Let's begin with an antibody Fv that sat against a mostly helical face of a Streptomyces carrier domain-containing protein, touching it with loops from both chains. Every structure and binding outcome here was computed, and none was measured.

The target: MNNSLDAVLETYGKVVGTSEVGAESDFFEIGGHSLLVMEVISVLRAEHGVTVPARQFLTDARAQAVAAACVAVEDA

The starting design: VH: QITLKESGPTLVKPTQTLTLTCSFSGFSATDENVLVGWIRQPPGKALEWLALILLGVPDFHTTSLKTRLTISKDTSKNQVVLTMTNMDPVDTATYYCARIYLPDNGGARGVDIWGQGTTVTVSS VL: ELVLTQPPSVSAAPGQKVTISCSGSSSNIGRVFISWYQQLPGTAPKLLIYDDNKRPSGIPDRFSGSKSGTSATLGITGLQTGDEADYYCGTFVRSERMVVFGGGTELTVL

Modelled complex:
Amino acid sequence: MNNSLDAVLETYGKVVGTSEVGAESDFFEIGGHSLLVMEVISVLRAEHGVTVPARQFLTDARAQAVAAACVAVEDA
Amino acid sequence: QITLKESGPTLVKPTQTLTLTCSFSGFSATDENVLVGWIRQPPGKALEWLALILLGVPDFHTTSLKTRLTISKDTSKNQVVLTMTNMDPVDTATYYCARIYLPDNGGARGVDIWGQGTTVTVSS
Amino acid sequence: ELVLTQPPSVSAAPGQKVTISCSGSSSNIGRVFISWYQQLPGTAPKLLIYDDNKRPSGIPDRFSGSKSGTSATLGITGLQTGDEADYYCGTFVRSERMVVFGGGTELTVL
Repeated sequence: MNNSLDAVLETYGKVVGTSEVGAESDFFEIGGHSLLVMEVISVLRAEHGVTVPARQFLTDARAQAVAAACVAVEDA
Repeated sequence: QITLKESGPTLVKPTQTLTLTCSFSGFSATDENVLVGWIRQPPGKALEWLALILLGVPDFHTTSLKTRLTISKDTSKNQVVLTMTNMDPVDTATYYCARIYLPDNGGARGVDIWGQGTTVTVSS
Repeated sequence: ELVLTQPPSVSAAPGQKVTISCSGSSSNIGRVFISWYQQLPGTAPKLLIYDDNKRPSGIPDRFSGSKSGTSATLGITGLQTGDEADYYCGTFVRSERMVVFGGGTELTVL
């Protein structure tokens, strides 16, 4: 079971295309942008089984803050 | 039905403070994915964004004129309030209440609901 | 800082097609979602297009949006005299916590 921080760090690195991602990395400061927020949310759900509110990228886009807001996706 | 309605003075003297209220209905005042705010339009000119506040969270807002604009909410009254200090004749405009919805997929609906607007004239 | 630029006016005859452009001050328009608004004379604006190319419920499919490279385009087919209005592009820039509008385009239907 991946912890949410590992999932977010992996997703940030994949979506932005950088290996320099840590817990304090802000998505927009490392090269993210509005279109890539949709991709991050999609990858977190599809590949890591977690959801995060889209508003999180408005209020605090640091990887640790996003990870703290992640919730496991439950099967129907 | 979702509605936004602006209220406040229509005439203000230079240097006075303008207070505008947006009363809304048809959506929850505690919705964590809704921004409500203000956009103005001087006569014959383009739309200009002023302020936004996120409804369902304790303390998130943003303004275009940091020293002149304050935006606040009263969730018990379904209201958002704009205060704009040191009014000048160039601030004469129609002021619109506006809503932005942030869908869970990470997109944005843009300003999906507009109030009818209130015209404010700043004249000595 | 993102600035959105629109032509000040366009015109076309009833039944024809018109396009309205929205270009960014830099390549940053490819990093934001564009929305389009119609403002009929004397009225508040209304959302026509969001997320570059999506229509809200109630907007007919003769209104379309697209975006490529450094510009976005609103397309209107089957022009009607009731389409005579001002049209604005806009975006919510999440990273900067701001909303930006273009200067507007006056559409005349002749």

I'll number sequentially along each chain and label binder residues VH or VL; unlabelled residues are the target's. VH L35, VH F60, VL F92 and VL R94 gathered around L58, while VL R97 hydrogen-bonded to the backbone there. VH E32 formed a salt bridge with R55, and VL F33 lay against L35 and M38.

## Mutant 1

Honestly, the VH E32→F, VL R97→A mutant looked like a big step backward in predicted binding. It gave no reliable pose. We can infer that losing the R55 salt bridge, the hydrogen bonds to L58 and T59, or both was costly. The start remained our baseline, the best design so far.

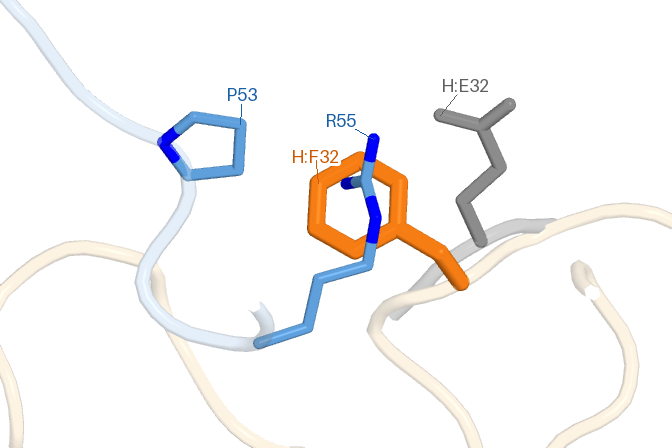
VH E32→F overlaid on the earlier pose near P53 and R55, with the old side chain gray, the new orange and the target blue. Here and below, any dashes link polar atoms that lie close in one sampled model; the text goes by what most predictions agree on, which may be fewer bonds.

## Mutant 2

Next came VL R94→V and VL R97→L, and this binder was predicted to bind far more weakly than the baseline. The arginines had reached F28, F57, L58 and T59, and their replacements could not be placed with confidence. Shorter, nonpolar side chains plausibly lacked the reach and hydrogen bonding.

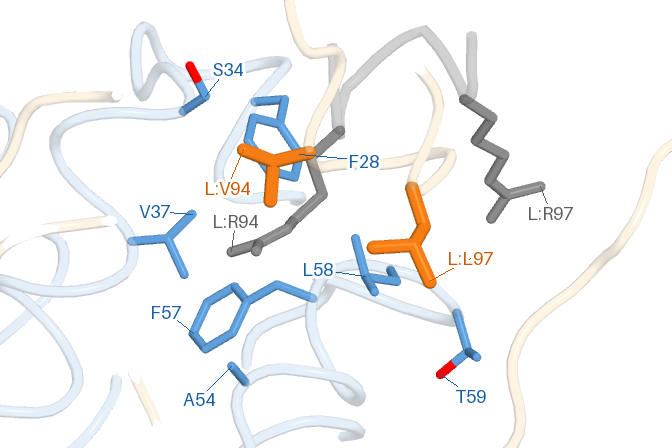
VL R94→V and VL R97→L, with F28, F57, L58 and T59.

## Mutant 3

The VH N105→S, VL R94→F mutant was expected to bind more avidly than the baseline. The phenylalanine kept F28 and L58, traded F57 for S34 and A54, and gained a backbone hydrogen bond with S34. The serine, like the asparagine, only grazed M38 and I41.

Elsewhere, VH L102 met L58 and VH D104 engaged P53 and A54, while VH L35 eased off L58 and VL R97 lost T59. An aromatic ring probably suited this largely hydrophobic patch, though neither edit was tested alone. Both were carried forward.

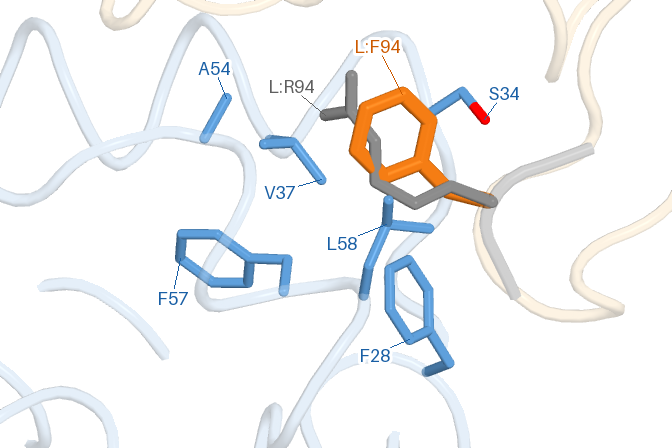
VL R94→F, with F28, S34, A54 and L58.

## Mutant 4

All told, the VH E32→T, VH L102→E variant bound far more weakly in the prediction. No dependable pose emerged. Threonine could not replace the salt bridge to R55, and glutamate put a charge where leucine had met L58, so either might have been responsible.

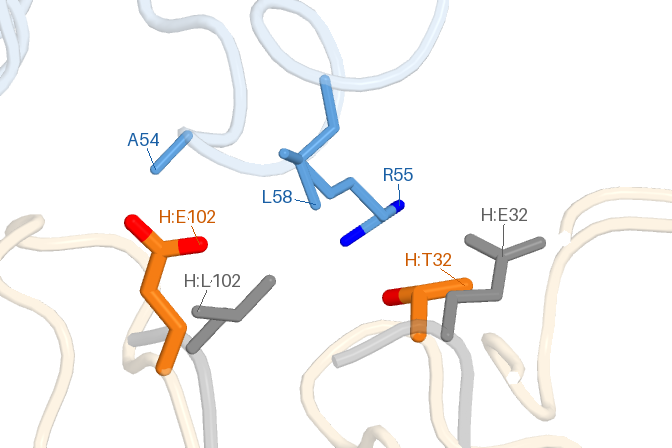
VH L102→E and VH E32→T overlaid on the earlier pose, near A54, R55 and L58.

## Mutant 5

With VH L35→R and VH G106→P, the modelled complex seemed much more loosely bound. The leucine had brushed L58 and the glycine M38, I41 and A54; the new arrangement was uncertain. Perhaps arginine fitted poorly beside a hydrophobic surface, or proline distorted CDR-H3.

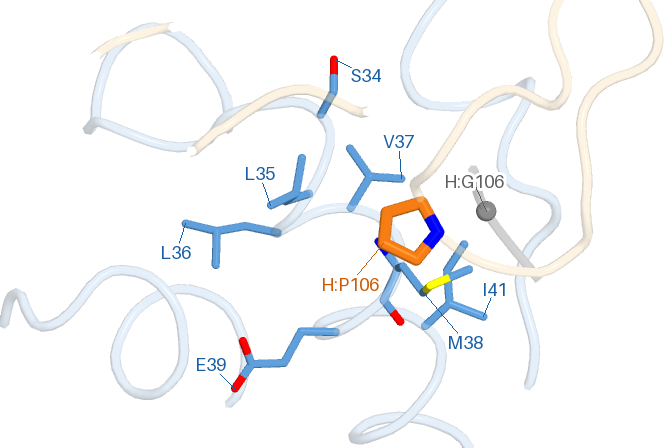
VH G106→P overlaid on the earlier pose, near V37, M38 and I41.

## Mutant 6

The VH S105→D, VL R31→W mutant looked like a wash in predicted binding, so the baseline stood. Aspartate stayed at the fringe of M38 and I41. Tryptophan preserved the H33 packing and S34 backbone bond, and added backbone hydrogen bonds with H33 and L35, to no evident net benefit.

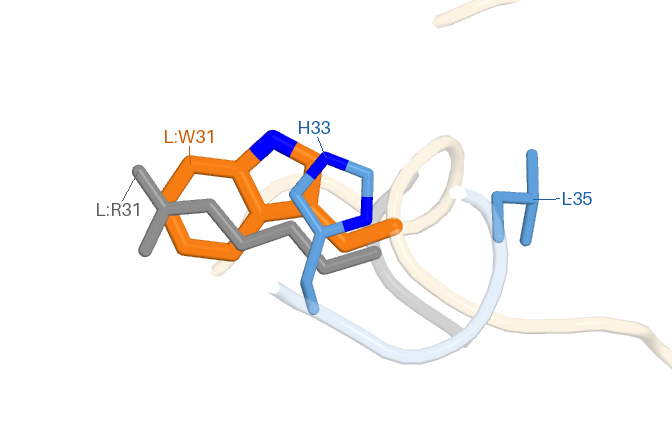
VL R31→W beside H33 and L35.

## Mutant 7

Then came VH P103→L and VL R31→Y, giving weaker computed binding than the baseline. Tyrosine still lay against H33, but its backbone bond moved from S34 to L35. Leucine skimmed A54 as proline had, yet neighbouring VH D104 lost P53 and A54, and VH F60 lost L58. The proline may have been holding its loop in shape.

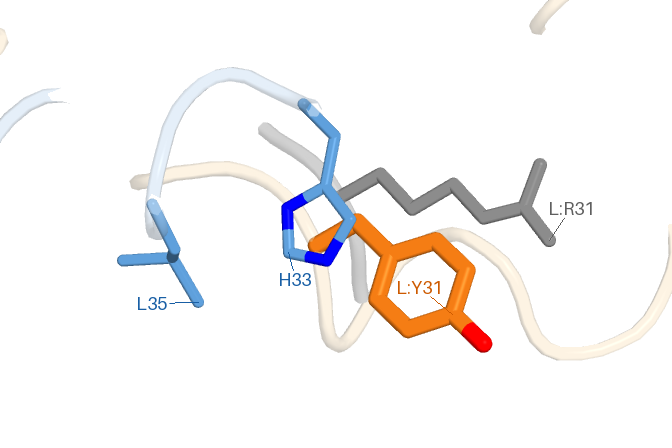
VL R31→Y beside H33 and L35.

## Mutant 8

The VH T30→D, VH V57→E mutant was predicted to hold the target more tightly, and became the baseline. Neither original residue made steady contact, and afterward only the glutamate approached, grazing R55. Meanwhile VH P58 met T59, and VL R97 gained F28 and a hydrogen bond to the F57 backbone. Negative charge near R55 may have helped, but that is an inference.

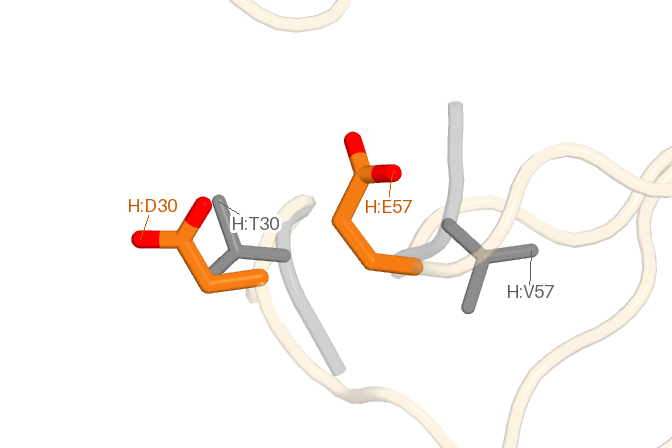
VH V57→E and VH T30→D, with no target residue close enough to draw.

## Mutant 9

Overall, the VH V36→L, VH P58→D variant was computed to bind more strongly, and both edits were kept. Leucine, like valine, made no lasting contact, and aspartate rested on T59 just as proline had. The contacts did not explain this gain.

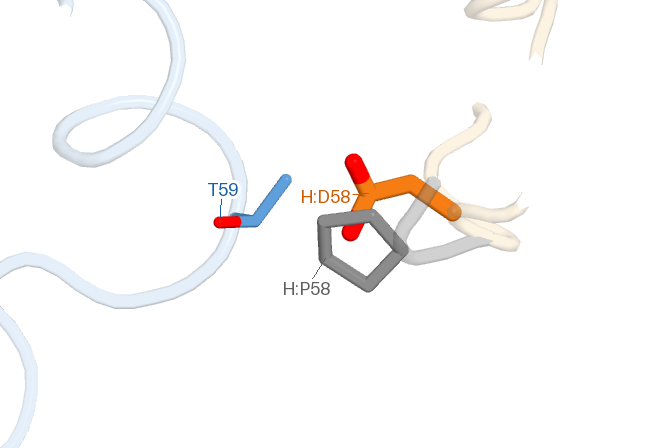
VH P58→D beside T59.

## Mutant 10

With VH S105→G and VL G30→A, the predicted complex seemed about as tightly bound, and neither edit was kept. Both positions stayed peripheral, the first near M38 and I41, the second near L35. VL F94 merely exchanged V37 for A54.

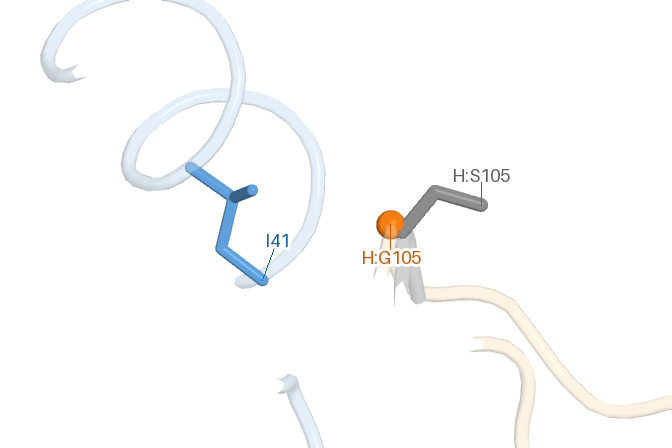
VH S105→G near I41.

## Mutant 11

Frankly, the VL G30→S, VL S95→G mutant looked like a draw in the prediction, leaving the baseline unchanged. The new serine still only brushed L35, the glycine loosened the contact with F28, and VL F33 lost S34. Those contacts apparently contributed little.

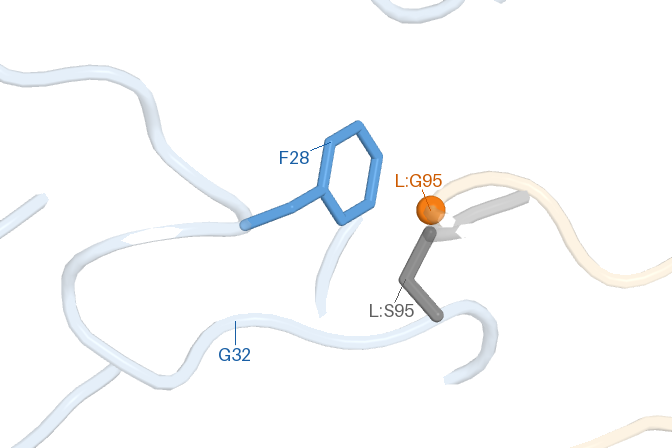
VL S95→G near F28 and G32.

## Mutant 12

VL F92→R and VL F94→Y gave a binder expected to bind far more weakly than the baseline. Arginine largely gave up the ring's packing against L58, while tyrosine kept most contacts, swapping V37 for F57. VH D58 also lost T59, and VH D104 lost P53 and A54. I suspect the charge beside L58, but the tyrosine could have contributed.

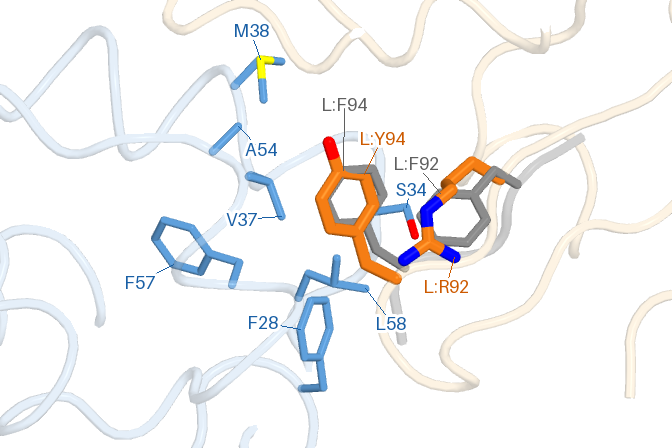
VL F94→Y and VL F92→R, with F28, S34, V37, F57 and L58.

## Mutant 13

The VH P103→F, VH G107→V mutant was predicted to bind less avidly than the baseline. Their light contacts, with A54 and M38 respectively, persisted, and small shifts elsewhere offered no clear explanation. Both mutants that replaced this proline fared worse, again suggesting that loop shape mattered.

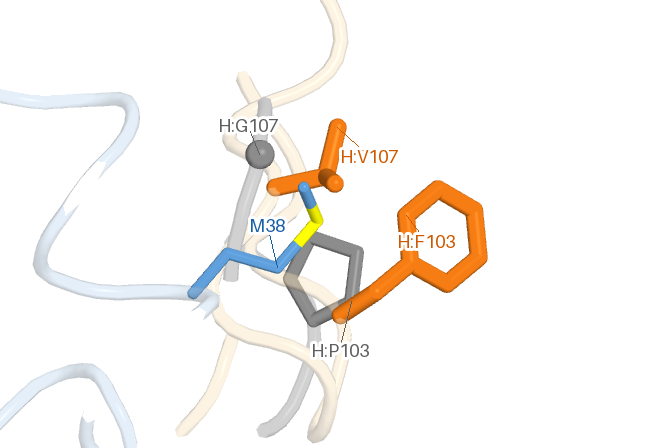
VH G107→V and VH P103→F, with M38.

## Mutant 14

All told, the VL R31→I, VL F33→Q variant had far weaker modelled binding. Isoleucine kept H33 but shifted its backbone bond from S34 to L35. Glutamine retained L35 and lost the ring's contacts with S34 and M38. A polar amide was probably a poor partner for that methionine, though the edits were not separated.

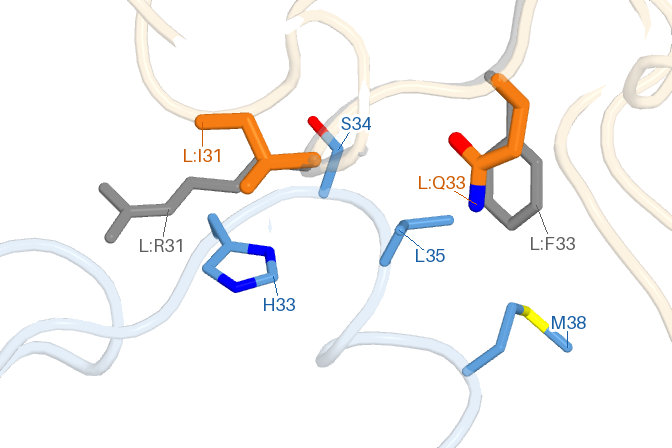
VL R31→I and VL F33→Q, with H33, S34, L35 and M38.

## Mutant 15

With VH F60→Y and VL S95→I, the computed complex seemed much more loosely bound. Tyrosine kept L58 but lost T59, and isoleucine reached H33 as well as F28. VH L35 replaced VH L102 against L58, and VL R97 lost F28 and F57. Extra bulk at either site may have displaced its neighbours.

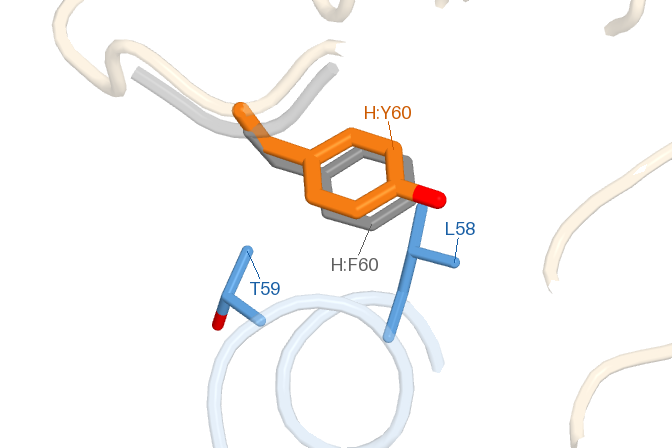
VH F60→Y beside L58 and T59.

## The resulting design

The best design was mutant 9, predicted to bind far better than the start. It carried VH T30→D, VH V36→L, VH V57→E, VH P58→D, VH N105→S and VL R94→F.

Its sequence: VH: QITLKESGPTLVKPTQTLTLTCSFSGFSADDENVLLGWIRQPPGKALEWLALILLGEDDFHTTSLKTRLTISKDTSKNQVVLTMTNMDPVDTATYYCARIYLPDSGGARGVDIWGQGTTVTVSS VL: ELVLTQPPSVSAAPGQKVTISCSGSSSNIGRVFISWYQQLPGTAPKLLIYDDNKRPSGIPDRFSGSKSGTSATLGITGLQTGDEADYYCGTFVFSERMVVFGGGTELTVL

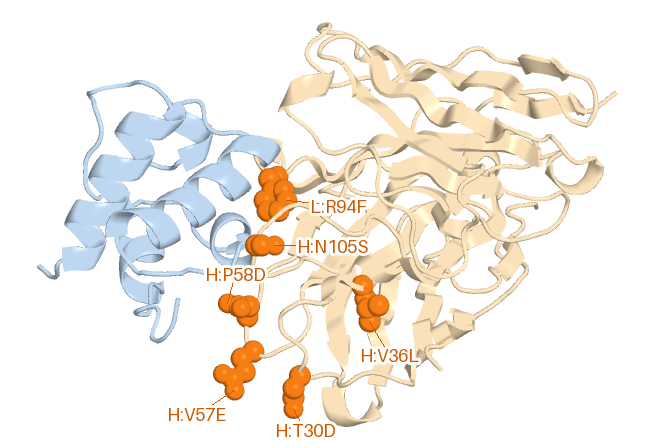
The whole final complex, target pale blue and binder pale orange, with side chains that differ from the start as orange spheres.

So what did this target want? Edits came in pairs, so single positions are inferences. The predictions favored hydrophobic side chains around L58, from VH F60, VH L102, VL F92 and VL F94, with the last also covering F28, and an aromatic VL F33 over L35 and M38. They favored acids facing R55, where VH E32 and VH D104 made salt bridges, and the long, hydrogen-bonding VL R97 reaching the backbone of F57 and L58.

Small side chains at VH 105 and VL 30 seemed interchangeable. The predictions argued against introducing charge into the cluster around L58, making VL F33 polar, enlarging VH F60 and VL S95 together, or replacing the proline and glycines that probably shaped CDR-H3.